User: An aspartate on one of the helices of PqqD, from Paracoccus sanguinis, stands out for the hydrogen bonds it draws from an antibody Fv's light-chain CDR-L1.

The target is: MVPYLPRGVRLAADPVRDLRVLQAPERALQLDPVGEAILTSLDGRTLDEIVAELAARYDAPEAVILSDVAGFLDDLIARRMVFVRSA

The starting Fv is: VH: QVQLVQSGAEVKETGESLNISCKVSGNSLTSGYISWVRQMPGNGLEWMGRILPPFSIINYRPSFQGHVTISADKSTSTAYLQWRSLKASDTAMYYCARSSRLFGLSYTGGGPLDIWGQGTMVTVSS VL: EIVMTQSPLTLPVTPGAPASISCRSSQSLLGITGVNYLDWYLQKPGQSPQLLIYLGSNRYSGVPDRFSGSGSGTDFTLKISRVEAEDVGVYYCMQNYRGFDFGQGTRLEIK

Predicted complex (target, then binder):
Amino acid sequence: MVPYLPRGVRLAADPVRDLRVLQAPERALQLDPVGEAILTSLDGRTLDEIVAELAARYDAPEAVILSDVAGFLDDLIARRMVFVRSA
Amino acid sequence: QVQLVQSGAEVKETGESLNISCKVSGNSLTSGYISWVRQMPGNGLEWMGRILPPFSIINYRPSFQGHVTISADKSTSTAYLQWRSLKASDTAMYYCARSSRLFGLSYTGGGPLDIWGQGTMVTVSS
Amino acid sequence: EIVMTQSPLTLPVTPGAPASISCRSSQSLLGITGVNYLDWYLQKPGQSPQLLIYLGSNRYSGVPDRFSGSGSGTDFTLKISRVEAEDVGVYYCMQNYRGFDFGQGTRLEIK
Repeated sequence: MVPYLPRGVRLAADPVRDLRVLQAPERALQLDPVGEAILTSLDGRTLDEIVAELAARYDAPEAVILSDVAGFLDDLIARRMVFVRSA
Repeated sequence: QVQLVQSGAEVKETGESLNISCKVSGNSLTSGYISWVRQMPGNGLEWMGRILPPFSIINYRPSFQGHVTISADKSTSTAYLQWRSLKASDTAMYYCARSSRLFGLSYTGGGPLDIWGQGTMVTVSS
Repeated sequence: EIVMTQSPLTLPVTPGAPASISCRSSQSLLGITGVNYLDWYLQKPGQSPQLLIYLGSNRYSGVPDRFSGSGSGTDFTLKISRVEAEDVGVYYCMQNYRGFDFGQGTRLEIK
């Protein structure tokens, strides 16, 4: 599967508060570095490719990466801030 | 390698307070959630709650909320499980366990408990 | 709270024989991403629990390949292809979708 940001949802900065946010038309979600790293990986890659790349980038066990990525994306899909499509 | 080292066994009486500890070695407390798991004598495992120390995010199983307090001290890389007033039913083995996060805030519930402490036996006589 | 039900509760096994442990959840553990939020742990006698299988079917580092996890949604199975003496202990499933809930445990014994 390929996760992606739907139209109208984007990464943004709040320079006043020095925060990164995921901006949707009627709300914004505050992000930490892990959330930002996951969302910047939504560039047409599959979930498996994202997990493999992040595990290598952070020199971390795939169990940790898979748990973080899947849980984060499942939450955002439930909020309709991330969509999925077939590769 | 990350290790979780717990404080030693405790023998207490009902009504006493208790603070048991779980020290994270090999990495700082910023490496993920620390969960507390109870195992009553002859029984299975029961998740009690967790803390994400960098952000002091704490979640409790509702049945333990108000009965125990979970906390952490970042300067000593130590998580704590505390009782103000012990009951005989608090007699159990208590484990701490890590569910790792790479960074910061968690956006979802849990992850696998990949590293466990050795356990702290607490015995409460009435 | 998600109720996790294991069967059998006690499993006597001849050395070298296969073993199978069932875990059922009161709610689906399947995320939209296709991940099942179900882990398996082994607690050997006198020891802390240890992670065996994470997120349905993924074997944790250092776990022998005779251990495998399968299933989806509400029904999960842990299999041991050939039981060894060191496999004795209590096996727990745990959901990590909405908080954490353990199954009641399955005690594996050598007969």

How does the interface look?

Advisor: That aspartate is target D74. Light-chain loops lie along its helix, while heavy-chain CDR-H3 reaches toward target D32, V34 and D68. Numbering is sequential along each chain. All structures and outcomes here are computed, and none has been measured. Each variant is compared with the baseline, the best design so far.

User: Light-chain T33 touches target M1 and hydrogen-bonds to D74. What does T33R do?

Advisor: It is expected to hurt. The variant has no reliable predicted pose, so its contacts are unknown. Arginine could pair with aspartate, but may be too long for this spot.

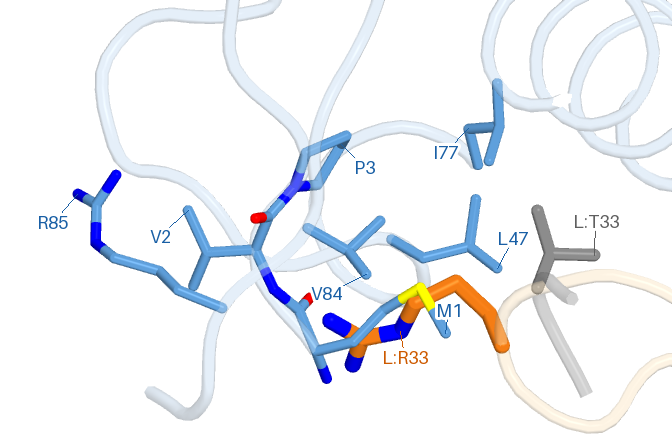
Light-chain T33R is shown near target M1, L47 and I77, with the old side chain gray, the new one orange and target residues blue. Each close-up shows one of several predicted models, with close polar atoms joined by dashes; the discussion ignores those that don't recur across predictions.

User: Light-chain V35 rests on target A70. How about V35L?

Advisor: This edit is also expected to hurt, and the binder cannot be placed with confidence. Perhaps the space beside A70 suits only a short side chain.

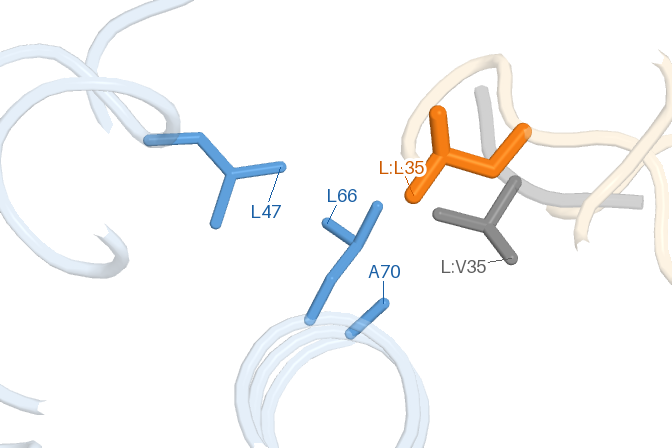
Light-chain V35L is shown with target L47, L66 and A70.

User: Heavy-chain F103, in CDR-H3, lies against target V34 and Y58. And F103L?

Advisor: It is expected to help greatly and becomes the baseline. L103 contacts target V34, D68 and F72, and its backbone hydrogen-bonds to D68. Heavy-chain L102 now reaches V34, while heavy-chain G104 and T108 gain backbone bonds to D32 and G71. The smaller side chain probably lets the whole loop settle.

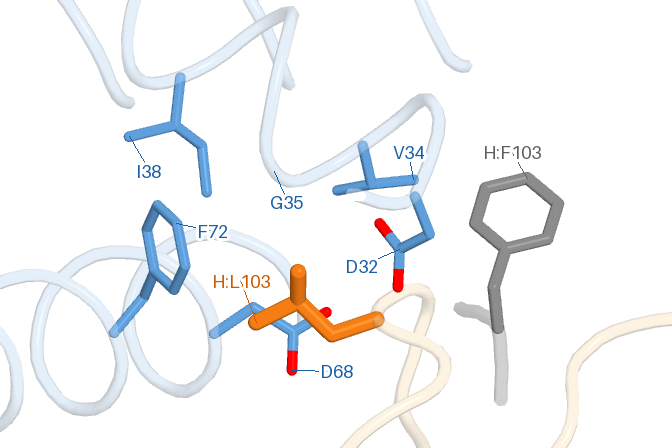
Heavy-chain F103L is shown with target V34, D68 and F72.

User: Light-chain Y37 hydrogen-bonds to target D74 and the backbone of A70. What follows from Y37L?

Advisor: Expect it to hurt badly. No dependable pose emerges. Leucine may lack the reach and flat surface that an aromatic ring offers this helix.

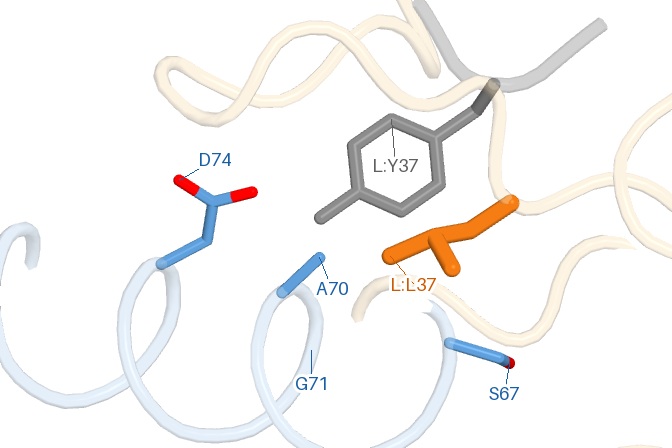
Light-chain Y37L is shown with target A70, G71 and D74.

User: Heavy-chain T108 touches target G71 and D74, with a backbone-to-backbone bond to G71. What about T108I?

Advisor: The change is expected to hurt. I108 meets D74 and D75 but loses the G71 bond, and heavy-chain Y107 leaves target F72 and D75. A larger, nonpolar group likely sits poorly beside these aspartates.

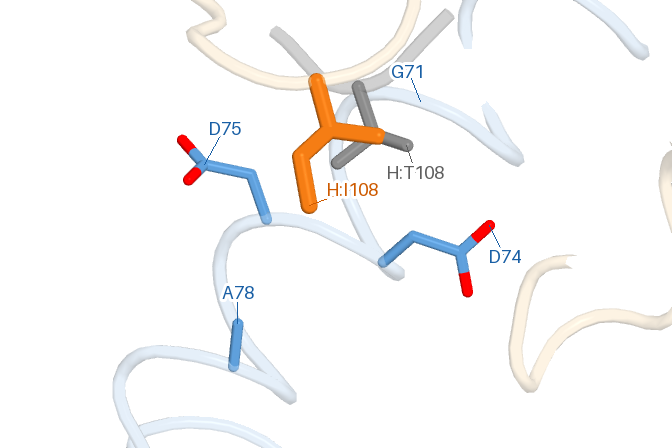
Heavy-chain T108I is shown with target G71, D74 and D75.

User: Heavy-chain L102 nestles against target V34 and Y58, its backbone bonded to D68. How does L102H fare?

Advisor: It is expected to hurt considerably. H102 only grazes D32 and D68, and heavy-chain T108 loses G71 and D74. The polar ring seems a poor substitute for leucine on this hydrophobic patch.

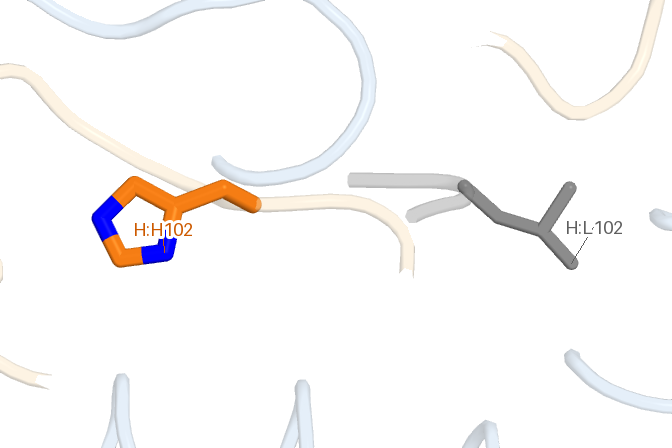
Heavy-chain L102H is shown with no target residue close enough to draw.

User: Heavy-chain L103 contacts target V34 and F72 and bonds to D68 through its backbone. What happens with L103P?

Advisor: Proline is expected to hurt a great deal. It merely brushes V34, and the backbone bonds of heavy-chain G104 and T108 disappear. With no amide hydrogen it cannot donate to D68, and its rigidity probably distorts the loop.

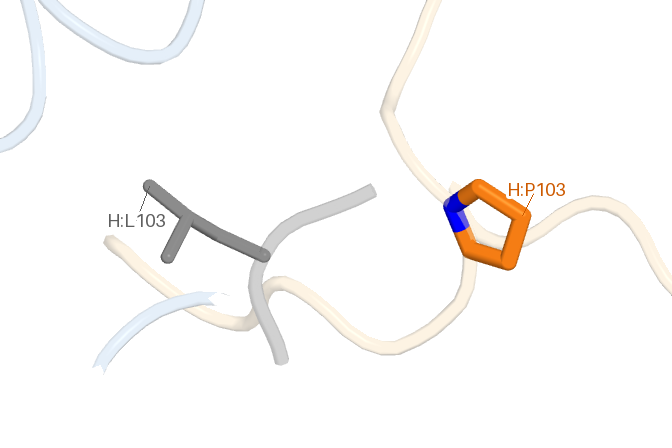
Heavy-chain L103P is shown with no target residue near enough to appear.

User: Light-chain I32 leans on target I77, and its backbone bonds to D74. What of I32N?

Advisor: This is expected to help, so the baseline now carries F103L/I32N. N32 keeps both interactions, lies against D74 and adds a hydrogen bond to its backbone. The small amide apparently supplies a polar contact that isoleucine cannot.

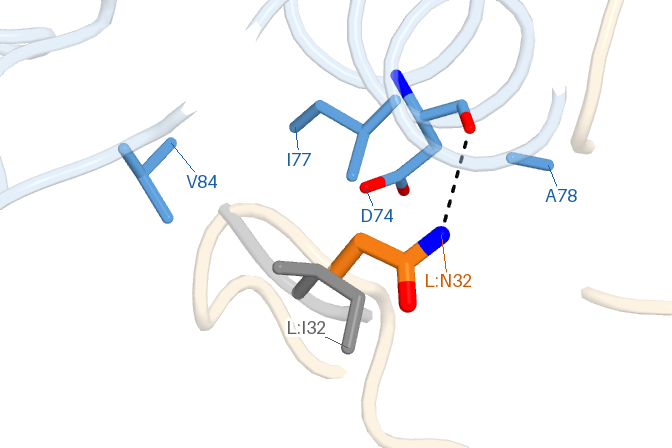
Light-chain I32N is shown with target D74, I77 and A78.

User: Back at heavy-chain L103, against target V34, D68 and F72, what does L103Y do?

Advisor: It is expected to hurt. Y103 retains V34, F72 and the D68 bond and reaches D32, but heavy-chain G104 loses its D32 bond, and heavy-chain T108 trades its G71 bond for bonds to D75. As with phenylalanine, a ring here seems to displace the loop.

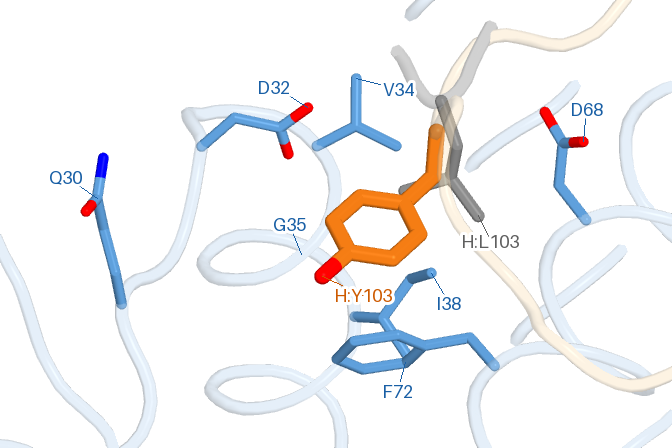
Heavy-chain L103Y is shown with target D32, V34, D68 and F72.

User: Light-chain Y54, a framework residue, covers target E62, A63 and L66. And Y54I?

Advisor: The edit is expected to hurt. I54 keeps only A63, and light-chain N32 and Y37 lose bonds to the target backbone. Isoleucine probably cannot span the surface that the ring covers.

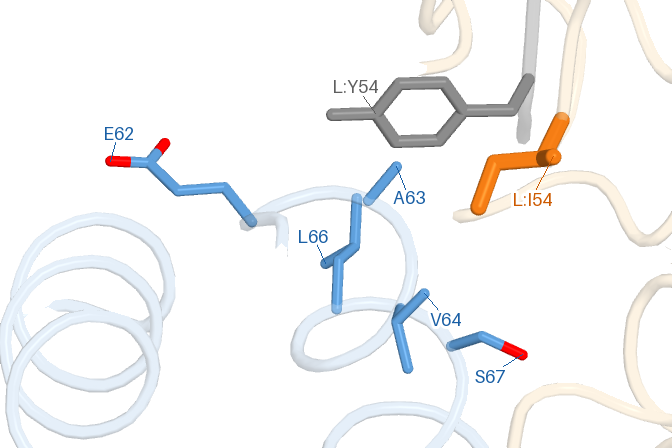
Light-chain Y54I is shown with target E62, A63 and L66.

User: Light-chain N58, in CDR-L2, just skims target L66. What about N58M?

Advisor: Methionine is expected to hurt. It does settle onto L66, but light-chain Y54 loses E62, L55 loses S67, and Y37 loses its bond to G71. The new contact may come at its neighbors' expense.

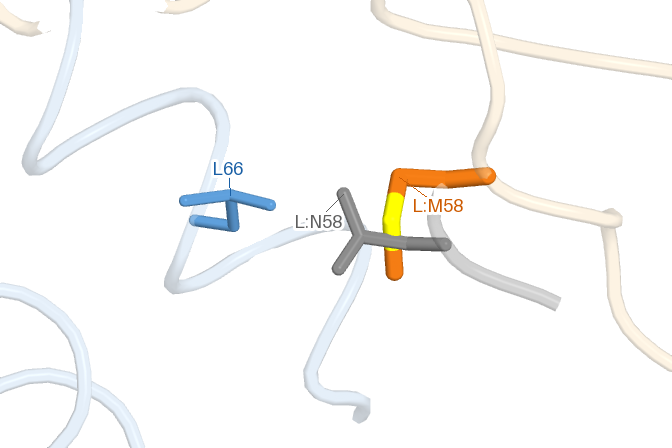
Light-chain N58M is shown with target L66.

User: Light-chain L55 presses on target L66 and S67. How does L55G turn out?

Advisor: It is expected to hurt severely. Glycine makes no lasting contact, the binder shifts, and heavy-chain L102 and T108 lose target Y58 and G71, respectively. The leucine likely braces the whole Fv against the helix.

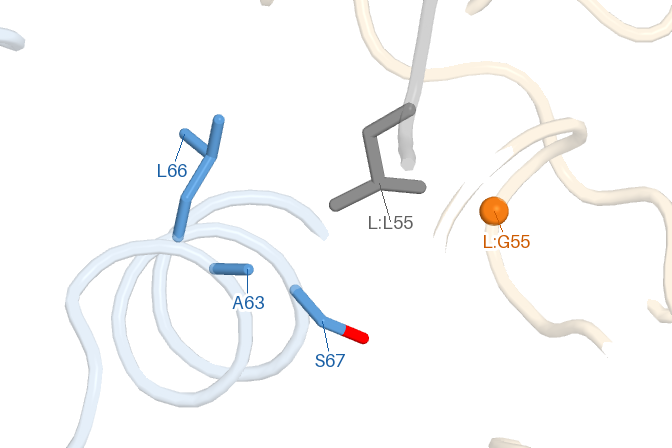
Light-chain L55G is shown with target A63, L66 and S67.

User: Heavy-chain L102 still sits on target V34 and Y58. What comes of L102Y?

Advisor: Tyrosine is expected to hurt sharply. Y102 keeps V34 and the D68 backbone bond but swaps Y58 for F72, while heavy-chain L103 loses D68 and F72. The ring appears to take its neighbor's place. Like histidine, it seems to fit less well than leucine.

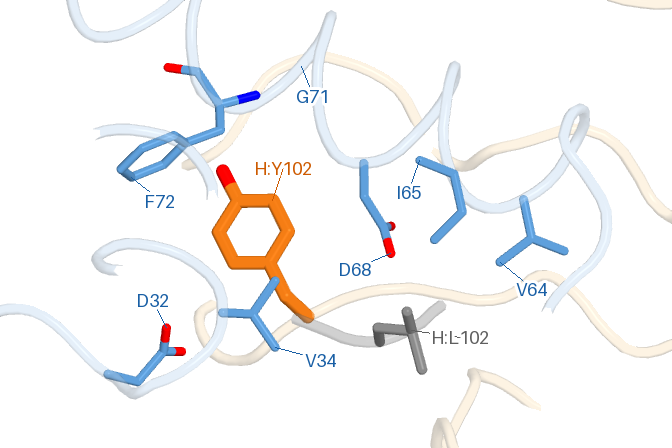
Heavy-chain L102Y is shown with target V34, D68 and F72.

User: Light-chain Y37 now hydrogen-bonds to target D74 and the backbones of A70 and G71. What does Y37W bring?

Advisor: It is expected to help and joins the baseline. W37 gives up those bonds and lies over A70 and G71. Heavy-chain L105 gains target L31 and F72, and heavy-chain Y107 bonds to D68, though light-chain T33 loses a D74 bond. Taken with Y37L, this suggests that a broad ring over these small residues matters more than the hydroxyl.

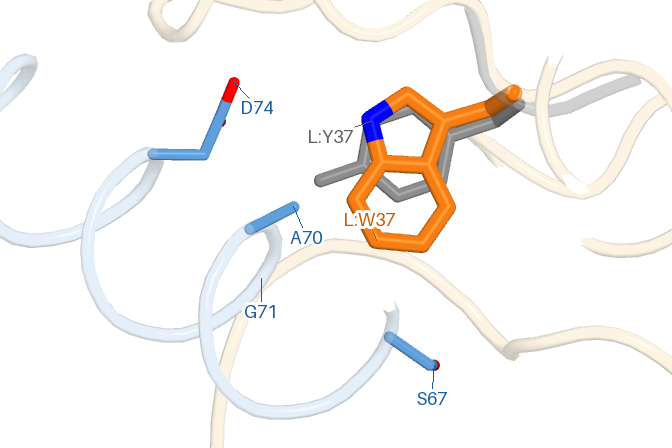
Light-chain Y37W is shown with target A70, G71 and D74.

User: Light-chain N32 touches target I77 and hydrogen-bonds to D74, including its backbone. And N32Y?

Advisor: Expect this to hurt markedly. Y32 keeps its own backbone bond to D74 and reaches A78, but the bond to the target backbone goes, and heavy-chain L105 loses L31. Like isoleucine, tyrosine misses that bond, though the contacts don't fully explain so large a drop.

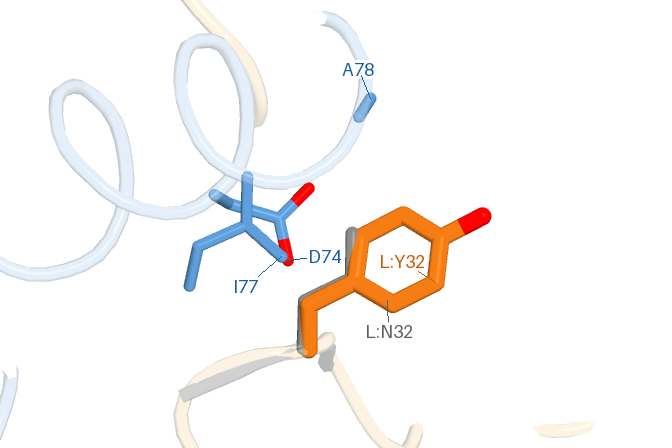
Light-chain N32Y is shown with target D74, I77 and A78.

User: Which design comes out best?

Advisor: The one with heavy-chain F103L and light-chain I32N/Y37W. It is predicted to be far better than the start, with a confidently modelled interface.

Its sequence is: VH: QVQLVQSGAEVKETGESLNISCKVSGNSLTSGYISWVRQMPGNGLEWMGRILPPFSIINYRPSFQGHVTISADKSTSTAYLQWRSLKASDTAMYYCARSSRLLGLSYTGGGPLDIWGQGTMVTVSS VL: EIVMTQSPLTLPVTPGAPASISCRSSQSLLGNTGVNWLDWYLQKPGQSPQLLIYLGSNRYSGVPDRFSGSGSGTDFTLKISRVEAEDVGVYYCMQNYRGFDFGQGTRLEIK

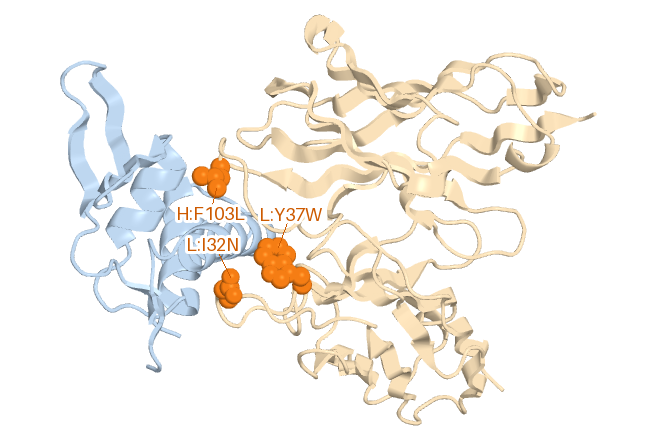
The final complex is shown with the target pale blue, the binder pale orange and the side chains that differ from the start as orange spheres.

User: What does this target want from a binder?

Advisor: The predictions favor leucines at heavy-chain 102 and 103, covering target V34, Y58 and F72, with backbone bonds from that stretch of loop to D68 and D32. Heavy-chain L105 and Y107 add contact around F72.

Along the helix, they favor a small amide at light-chain 32 for target D74, a broad aromatic at light-chain 37 over A70 and G71, and light-chain Y54 and L55 against E62, A63, L66 and S67.

They argue against rings at heavy-chain 102 or 103, proline at 103, and isoleucine at 108. On the light-chain side, avoid bulkier residues at 32, 33, 35 and 58, and smaller ones at 37, 54 and 55.